# Mutating a minibinder against aminoglycoside 6'-N-acetyltransferase

The starting design was a helical, 70-residue minibinder that lay against a largely hydrophobic helix of its target, aminoglycoside 6'-N-acetyltransferase. Nothing was measured in the lab: all structures and effects on binding are computed predictions.

Target sequence: MRHALTLRDGDLRLRPLTEADLAALCALALSCAGELRLMGSPPTSPAYYRAALEAPDALPFVVEVGGELAGSTRLGDIRAAHAGAEIGWTWLHPRHYGSGVNRRMKRLLLEHAFGAMGMERVQLKTDLLNVRSQRAIEGLGAVREGVLRAHLRRPDGSMRDTVMYSVTRAEWPGVRARLSEMA

Starting binder: SKEFAKDFDGFSKKEMETILKVFLKEFERAGKTKEELIEFLKDNFSDENYPLLAKFAKEEAESGKSPIFK

Folding the sequences together gives this model.
Amino acid sequence: MRHALTLRDGDLRLRPLTEADLAALCALALSCAGELRLMGSPPTSPAYYRAALEAPDALPFVVEVGGELAGSTRLGDIRAAHAGAEIGWTWLHPRHYGSGVNRRMKRLLLEHAFGAMGMERVQLKTDLLNVRSQRAIEGLGAVREGVLRAHLRRPDGSMRDTVMYSVTRAEWPGVRARLSEMA
Amino acid sequence: SKEFAKDFDGFSKKEMETILKVFLKEFERAGKTKEELIEFLKDNFSDENYPLLAKFAKEEAESGKSPIFK
């Protein structure tokens, strides 16, 4: 959905996705499309971002580093009645890999979800083939809950096994401390 | 791959200029040539959009006015 939430940590800014951002985001994603091939939906497509703007259960963000476009992320699958949300639909240009940007971004989203949104659970999912994403999620201190076998059909017709992770409200103080030490 | 670029057919001329500026910046940052950019555009955009982007890229190269093209 369209929203007005901005989250900041130094030179890192997560700002509301708008339709004015689609051209630049699609172009940036296409410039590194090979590194994004394991995403369930293609961030090179304007439909990827329009779906986020139209979804009533999503807060989509543009990710900026030093005022420069770096990627996109989302708080989605928001189930307010069950105090649940998901951090996902995340991609960064490969130049931000291993720089701490992903960790700082996840910290901002978790802090907002457990704070202002009052969540009890935040989940994260990734493709079983996406070892880099799995390592990044595990490095946050999220708990691996299991594998959803044959969870989604990939664009090539193959079936995706999805790894499910979560952070609970009770775990959040420990996860927050871990993320702060890694800064 | 041209399958990704099909979705770009709905962008306005101003939006296509934005797209080109992103590619110019990313190719410069990667130390790539203008010829490599033109080939990338040919490989990744539909026959509808490639001529426009290639024209813009060539004009930027010929003008020498863009701080992104050196």

The binder's second helix ran along target Ala23, Ala24, Ala27 and Leu28, with charged residues at its far end meeting target Glu68 and Arg95. Its first helix and the following loop sat by target Cys26 and Pro46, while its third helix and the next loop covered target Leu30. In each round, the parent was the best design so far.

## Round 1: F23K+R29A

In the binder's second helix, Phe23 rested on target Ala27, Leu30 and Ser31, and Arg29 formed a salt bridge with target Glu68 while lying against Arg95. Bearing F23K+R29A, the binder was predicted to bind far less strongly, and the pair was dropped. No reliable pose emerged. A charge on a hydrophobic surface or the missing salt bridge could have been responsible.

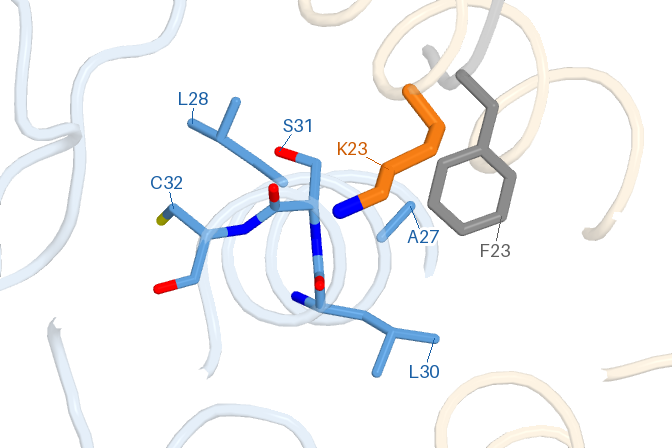
F23K laid onto the parent's pose near target Ala27, Leu30 and Ser31, with the old side chain gray, the new one orange and target residues blue. Here and below, any dashes link polar atoms that lie close in one sampled model; only those that persist from model to model count as bonds in the text.

## Round 2: E15K+E26K

Binder Glu15 touched target Ala23. Farther along the second helix, Glu26 lay against target Leu28 and Ser31, hydrogen-bonded to His93 and paired with Arg95. When E15K+E26K was introduced, predicted binding declined sharply, so the parent stayed. The binder could not be placed with confidence. Repulsion between Lys26 and target Arg95 was plausible, although neither charge reversal was tested alone.

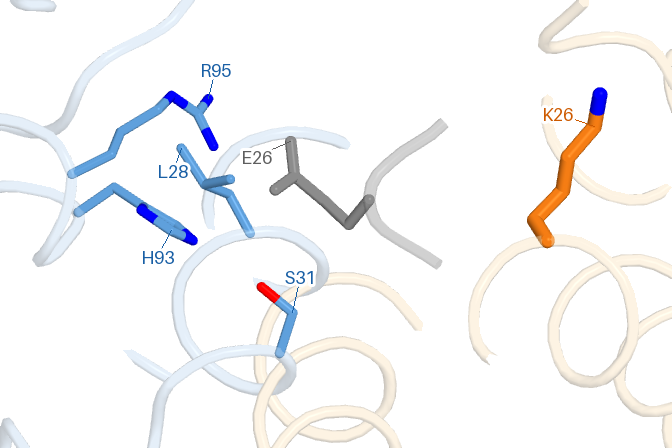
E26K laid onto the parent's pose beside target Leu28, Ser31, His93 and Arg95.

## Round 3: E26D+F40Y

This pair shortened the acid facing target His93 and Arg95 and added a hydroxyl to Phe40, which touched target Leu30 from the third helix. Carrying E26D+F40Y, the binder formed a far weaker modelled interaction and was set aside. There was no trustworthy pose to inspect. Aspartate may have fitted the site poorly despite keeping the charge, or the tyrosine hydroxyl may have been hard to accommodate.

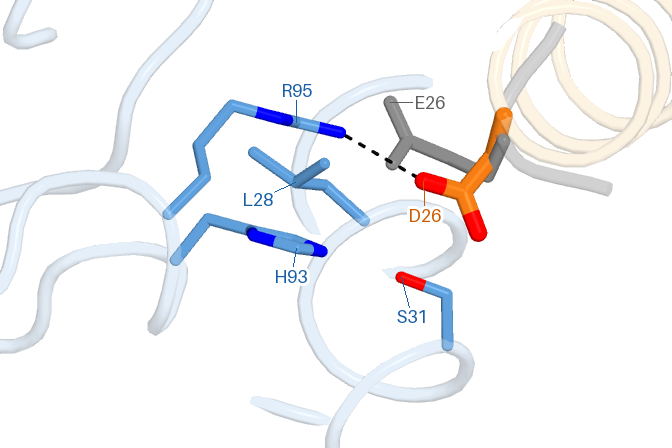
E26D with target Leu28, Ser31, His93 and Arg95.

## Round 4: F23Y

Here a hydroxyl was added to the binder ring covering target Ala27, Leu30 and Ser31. The F23Y variant was predicted to associate less readily than the parent and was not kept. Tyr23 hydrogen-bonded to the backbone of target Ala27 and still touched Ser31, but left Leu30. The new bond probably did not repay the cost of fitting a larger, more polar group here.

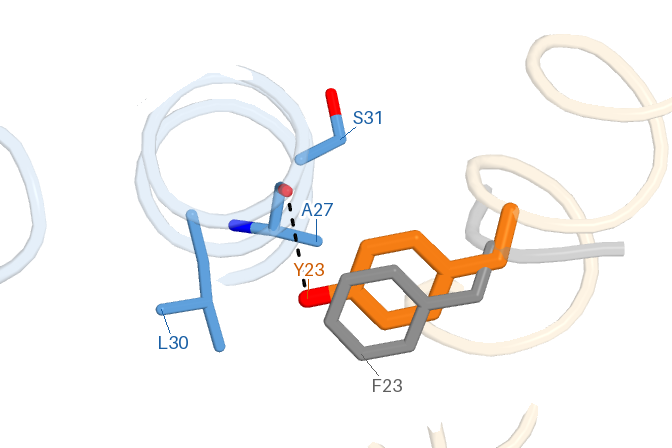
F23Y beside target Ala27, Leu30 and Ser31.

## Round 5: F4Y

Phe4, in the binder's first helix, touched target Pro42. In the F4Y variant, the computed interaction was stronger, and this became the parent. Tyr4 lay against target Leu30, Ala33 and Thr44 instead, while binder Asp7 lost its hydrogen bond to target Ser45 and its contact with Pro46. The gain belonged to this mutation alone, perhaps because the ring sat better between the target's helix and loop.

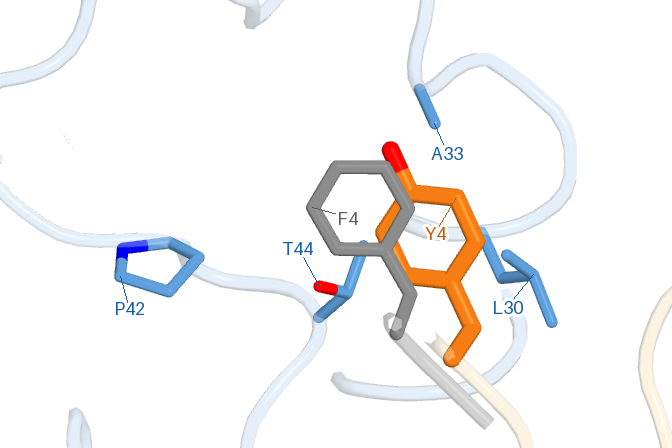
F4Y among target Leu30, Ala33, Pro42 and Thr44.

## Round 6: D7G+F8M

In the new parent's first helix, Asp7 touched target Ser45, and Phe8 covered target Cys26, Ala27 and Leu30. With D7G+F8M, the binder was predicted to bind with about the same strength, and the parent was retained. Gly7 only grazed target Pro46, and Met8 kept just Cys26. Binder Tyr4 left target Leu30 but gained a backbone hydrogen bond with Thr44, which may have offset the reduced packing.

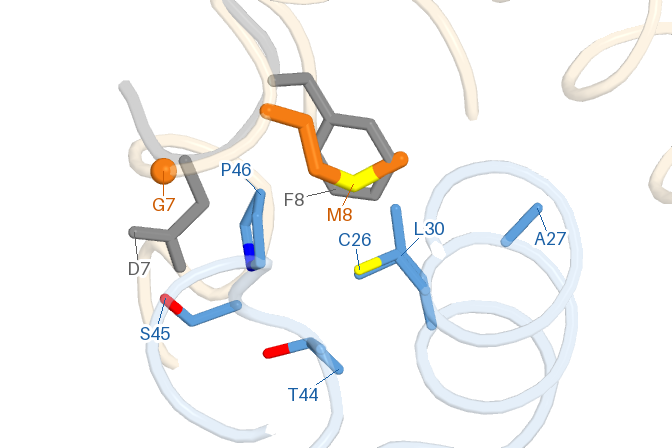
D7G+F8M near target Cys26, Leu30, Ser45 and Pro46.

## Round 7: D7P+F8W

The same binder residues, facing target Ser45 and the patch around Cys26, became proline and tryptophan. Once D7P+F8W was introduced, modelled binding declined, and the pair was discarded. Trp8 kept the old ring's contacts, reached target Thr44 and Pro46, and hydrogen-bonded to the Thr44 backbone. Pro7 hardly met the target. Proline may have strained the helix, or the indole crowded its neighbours, since binder Tyr4 and Phe11 both lost packing.

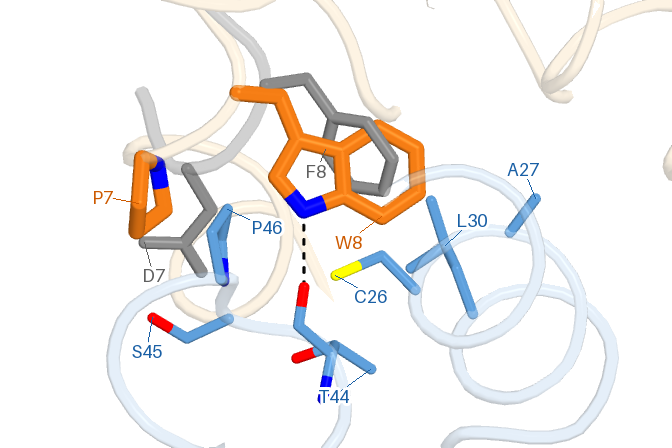
D7P+F8W near target Cys26, Leu30, Thr44 and Pro46.

## Round 8: I19W+E26F

Binder Ile19 sat over target Ala23 and Ala27, while Glu26 made its polar links to target His93 and Arg95. Carrying I19W+E26F, the binder had a far weaker predicted interaction, so neither mutation was kept. Trp19 spread onto target Cys26 and Leu30, which binder Phe8 gave up, and Phe26 touched only target Leu28. Competition with Phe8 and an aromatic ring at a partly polar site could both have contributed.

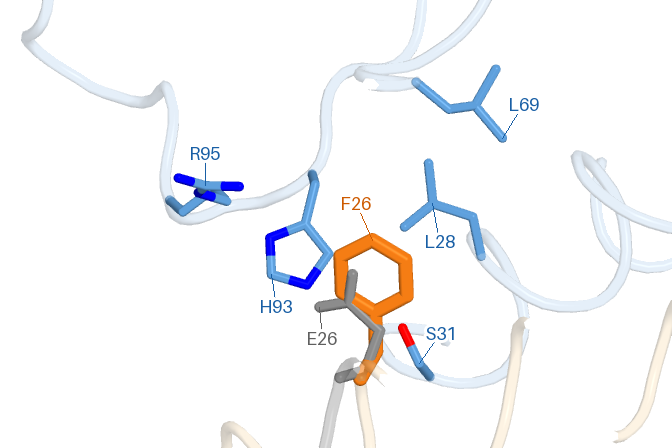
E26F with target Leu28, Ser31, His93 and Arg95.

## Round 9: D7N+E15N

Binder Asp7, next to target Ser45, and Glu15, on target Ala23, both became neutral amides. The D7N+E15N variant was expected to associate far less readily, and the parent stood. Asn15 still touched target Ala23, while Asn7 only brushed Ser45 and Pro46. The modest contact changes did not explain so large a drop, though altered charge or asparagine's low helix propensity might have mattered.

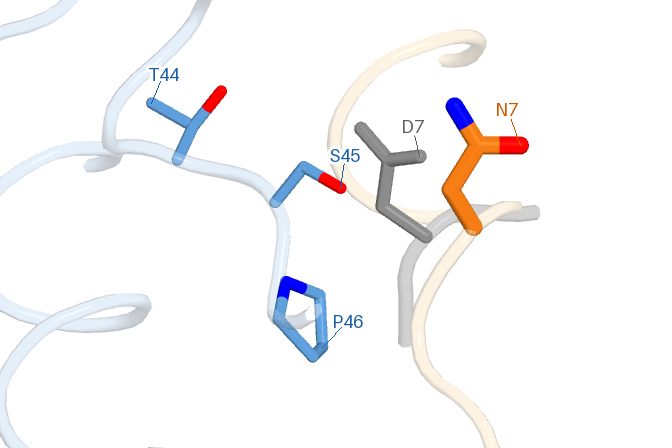
D7N beside target Thr44, Ser45 and Pro46.

## Round 10: K25R

Lys25, in the binder's second helix, formed a salt bridge with target Glu68. In the K25R variant, predicted binding was about as strong as in the parent, so lysine stayed. Arg25 scarcely reached Glu68, and binder Tyr4 lost contact with target Leu30 and Thr44. This suggested that the salt bridge contributed little, as is common where water competes for the charges.

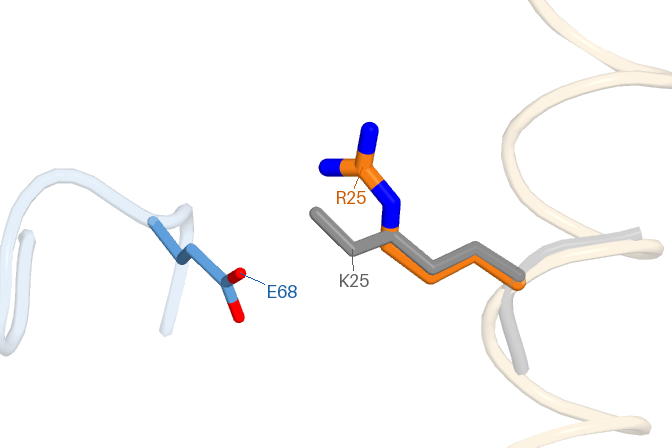
K25R opposite target Glu68.

## Round 11: F23L+E48K

Binder Phe23 now touched target Ala27 and Leu30, whereas Glu48 sat in a binder loop without lasting target contact. Bearing F23L+E48K, the binder was predicted to bind more strongly, and both mutations were carried forward. Leu23 lay on target Ala27 and Ser31, and Lys48 stayed off the interface. A smaller hydrophobic residue may have fitted better, but a longer-range effect of the charge reversal could not be excluded.

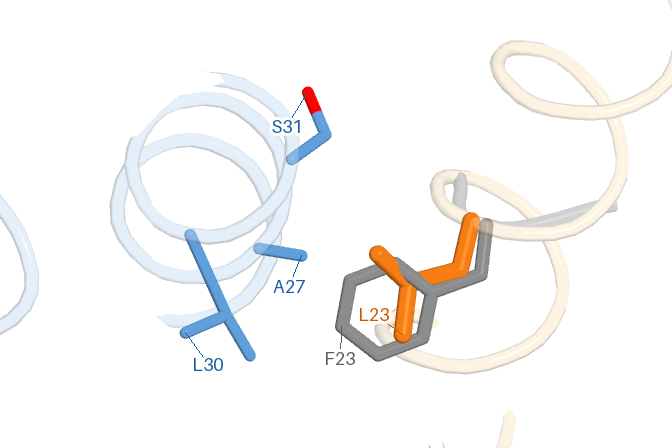
F23L beside target Ala27, Leu30 and Ser31.

## Round 12: L20F+A54L

Neither Leu20 in the binder's second helix nor Ala54 in its fourth consistently touched the target. When L20F+A54L was introduced, computed binding improved, making this the next parent. The new residues also lacked steady target contacts, so the interface offered no direct explanation. The larger hydrophobic side chains may have filled out the binder's core and steadied its binding helix.

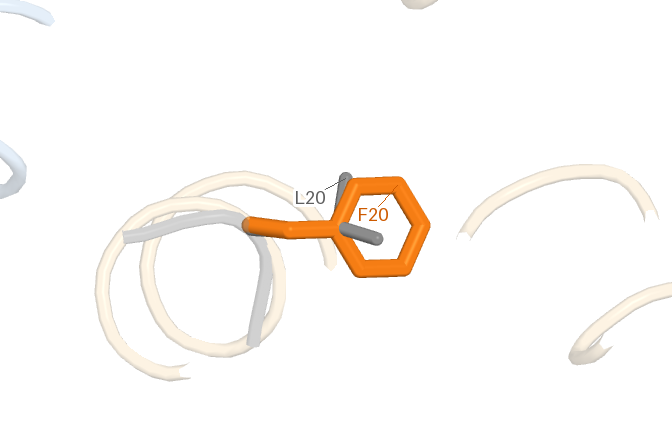
L20F, with no target residue near enough to be drawn.

## Round 13: E26L+F40W

Binder Glu26 still engaged target Leu28, Ser31, His93 and Arg95, and Phe40 rested on target Leu30. Carrying E26L+F40W, the binder formed a modelled interaction that roughly matched the parent's, and the pair was not adopted. Leu26 kept only target Leu28, while Trp40 covered Leu30 and Ser31. The glutamate's polar links were apparently dispensable in this setting, possibly because the tryptophan compensated.

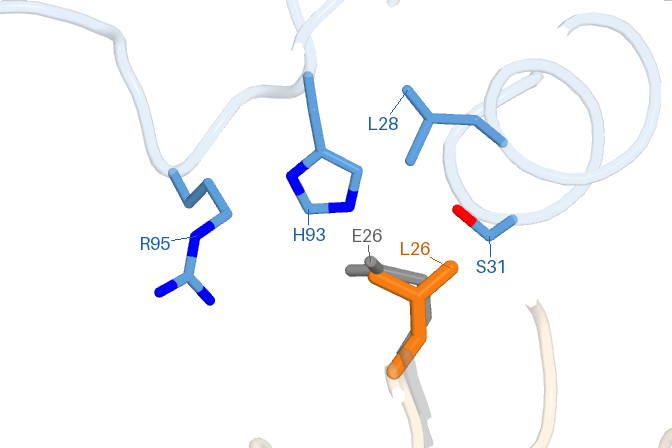
E26L with target Leu28, Ser31, His93 and Arg95.

## Round 14: F8A+F45W

Binder Phe8 lay against target Cys26 and Leu30, and Phe45 reached that leucine from a binder loop. The F8A+F45W variant was predicted to associate far less readily and was rejected. Ala8 made no lasting target contact, while Trp45 touched only Leu30, as before. Emptying the space at position 8 seemed the likelier cause, though the tryptophan could have added a penalty.

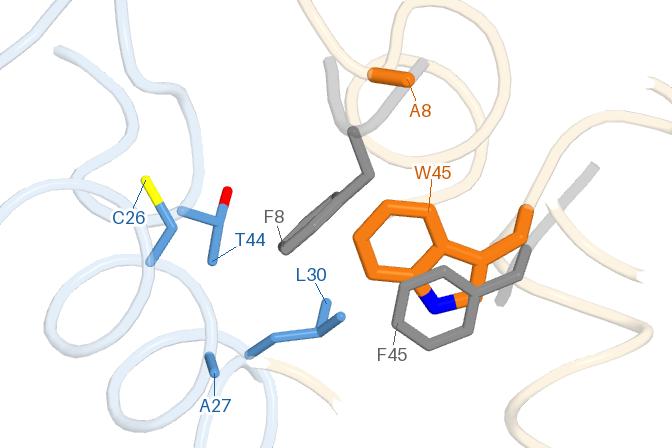
F8A+F45W around target Cys26, Ala27, Leu30 and Thr44.

## Round 15: I19V+A57L

Binder Ile19 covered target Ala23 and Ala27, while Ala57, in the binder's fourth helix, had no regular target partner. In the I19V+A57L variant, computed binding was about as strong as before, leaving the parent in place. Val19 reached the same alanines and Leu57 stayed clear of the target. A slightly smaller branched side chain seemed sufficient for this patch.

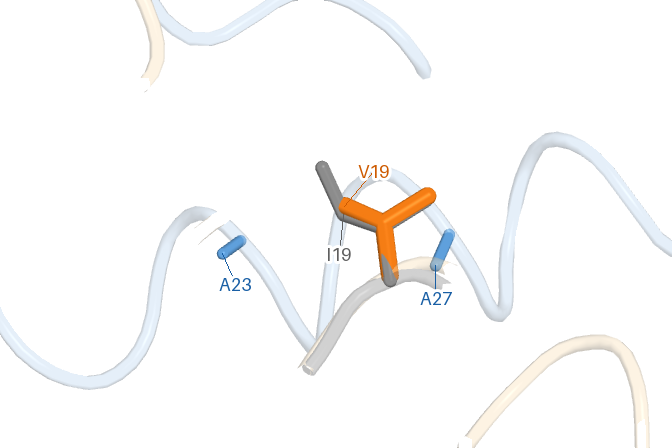
I19V over target Ala23 and Ala27.

## Round 16: E26M+N44L

Hydrophobic residues replaced binder Glu26, the partner of target His93 and Arg95, and Asn44, which touched target Leu30 from the third helix. With E26M+N44L, the binder was expected to bind less strongly, and the pair was dropped. Met26 touched target Leu28, Ser31 and His93 without the polar bonds, and Leu44 stayed on Leu30. Binder Tyr4, Asp7 and Phe11 also lost contacts, hinting at a less favorable fit overall.

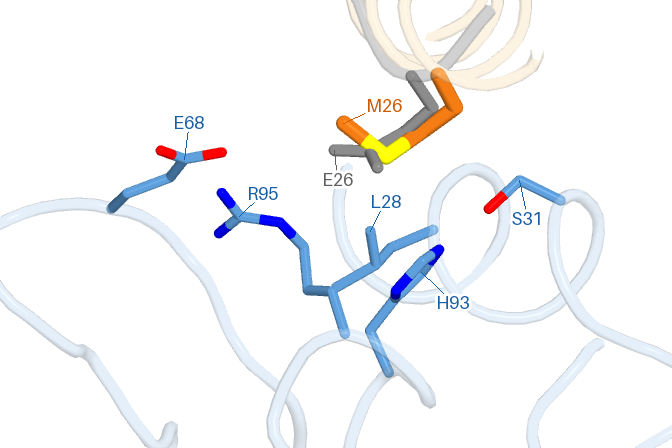
E26M among target Leu28, Ser31, His93 and Arg95.

## Round 17: I19V+E60D

The isoleucine over target Ala23 and Ala27 was trimmed again, alongside a shortening of binder Glu60, a fourth-helix residue outside the interface. When I19V+E60D was introduced, predicted binding held roughly steady, and the parent was kept. Val19 preserved the alanine contacts and Asp60 found no steady target partner, supporting the idea that valine was tolerated.

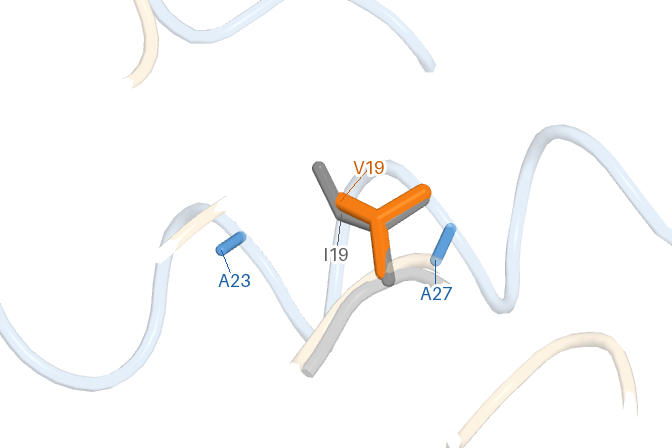
I19V facing target Ala23 and Ala27.

## Round 18: L23F+R29Y

Binder Leu23 touched target Ala27 and Ser31, and Arg29 paired with target Glu68 close to the like-charged Arg95. Carrying L23F+R29Y, the binder formed a weaker predicted interaction and was not taken forward. Phe23 regained target Leu30, while Tyr29 hydrogen-bonded to target Glu68 and lay against Arg95. The result fitted a preference for leucine at position 23, but losing the salt bridge could equally have explained it.

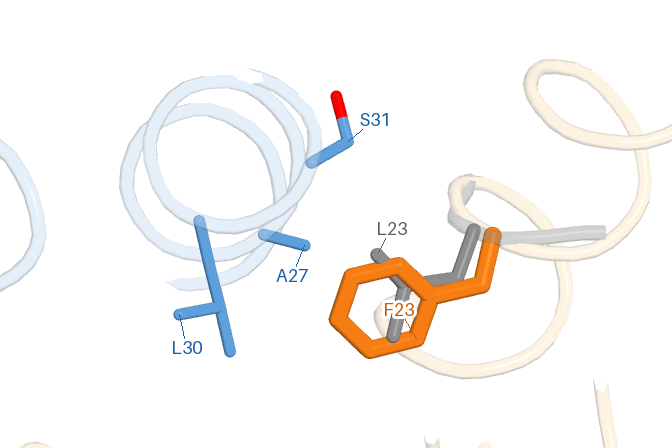
L23F beside target Ala27, Leu30 and Ser31.

## The resulting design

The best design came from round 12 and carried F4Y+L20F+F23L+E48K+A54L. Its predicted binding was far better than the start's, and its interface was modelled with confidence.

Final binder: SKEYAKDFDGFSKKEMETIFKVLLKEFERAGKTKEELIEFLKDNFSDKNYPLLLKFAKEEAESGKSPIFK

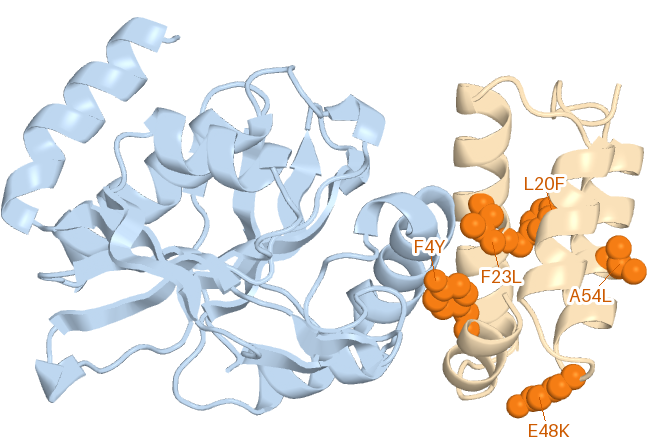
The whole final complex, with the target pale blue, the binder pale orange and side chains that differ from the start as orange spheres.

## What this target wants from a binder

The predictions favored hydrophobic cover for the target helix from Leu22 to Ser31. Binder Ile19, Val22 and Leu23 supplied medium-sized aliphatic groups over its alanines, with valine also acceptable at 19. Binder Tyr4, Phe8 and Phe11 lined the side toward the target loop, and Phe40 and Phe45 closed around target Leu30. Tyrosine at 4 was the only gain isolated to one mutation. Position 8 appeared to need a substantial hydrophobic residue such as phenylalanine or methionine. Away from the interface, larger hydrophobic residues at 20 and 54 were favored as a pair.

At the charged edge, the predictions supported keeping binder Glu26 opposite target His93 and Arg95, and Arg29 opposite target Glu68. Replacing Glu26 broke even only as leucine alongside Trp40, whereas position 25 accepted lysine or arginine.

The predictions disfavored tyrosine at binder position 23. They also disfavored variants with lysine at 23, alanine at 8, tryptophan at 19, proline at 7 with tryptophan at 8, or a replacement for Glu15. Those all came from paired mutations, so the blame on any one residue remains uncertain.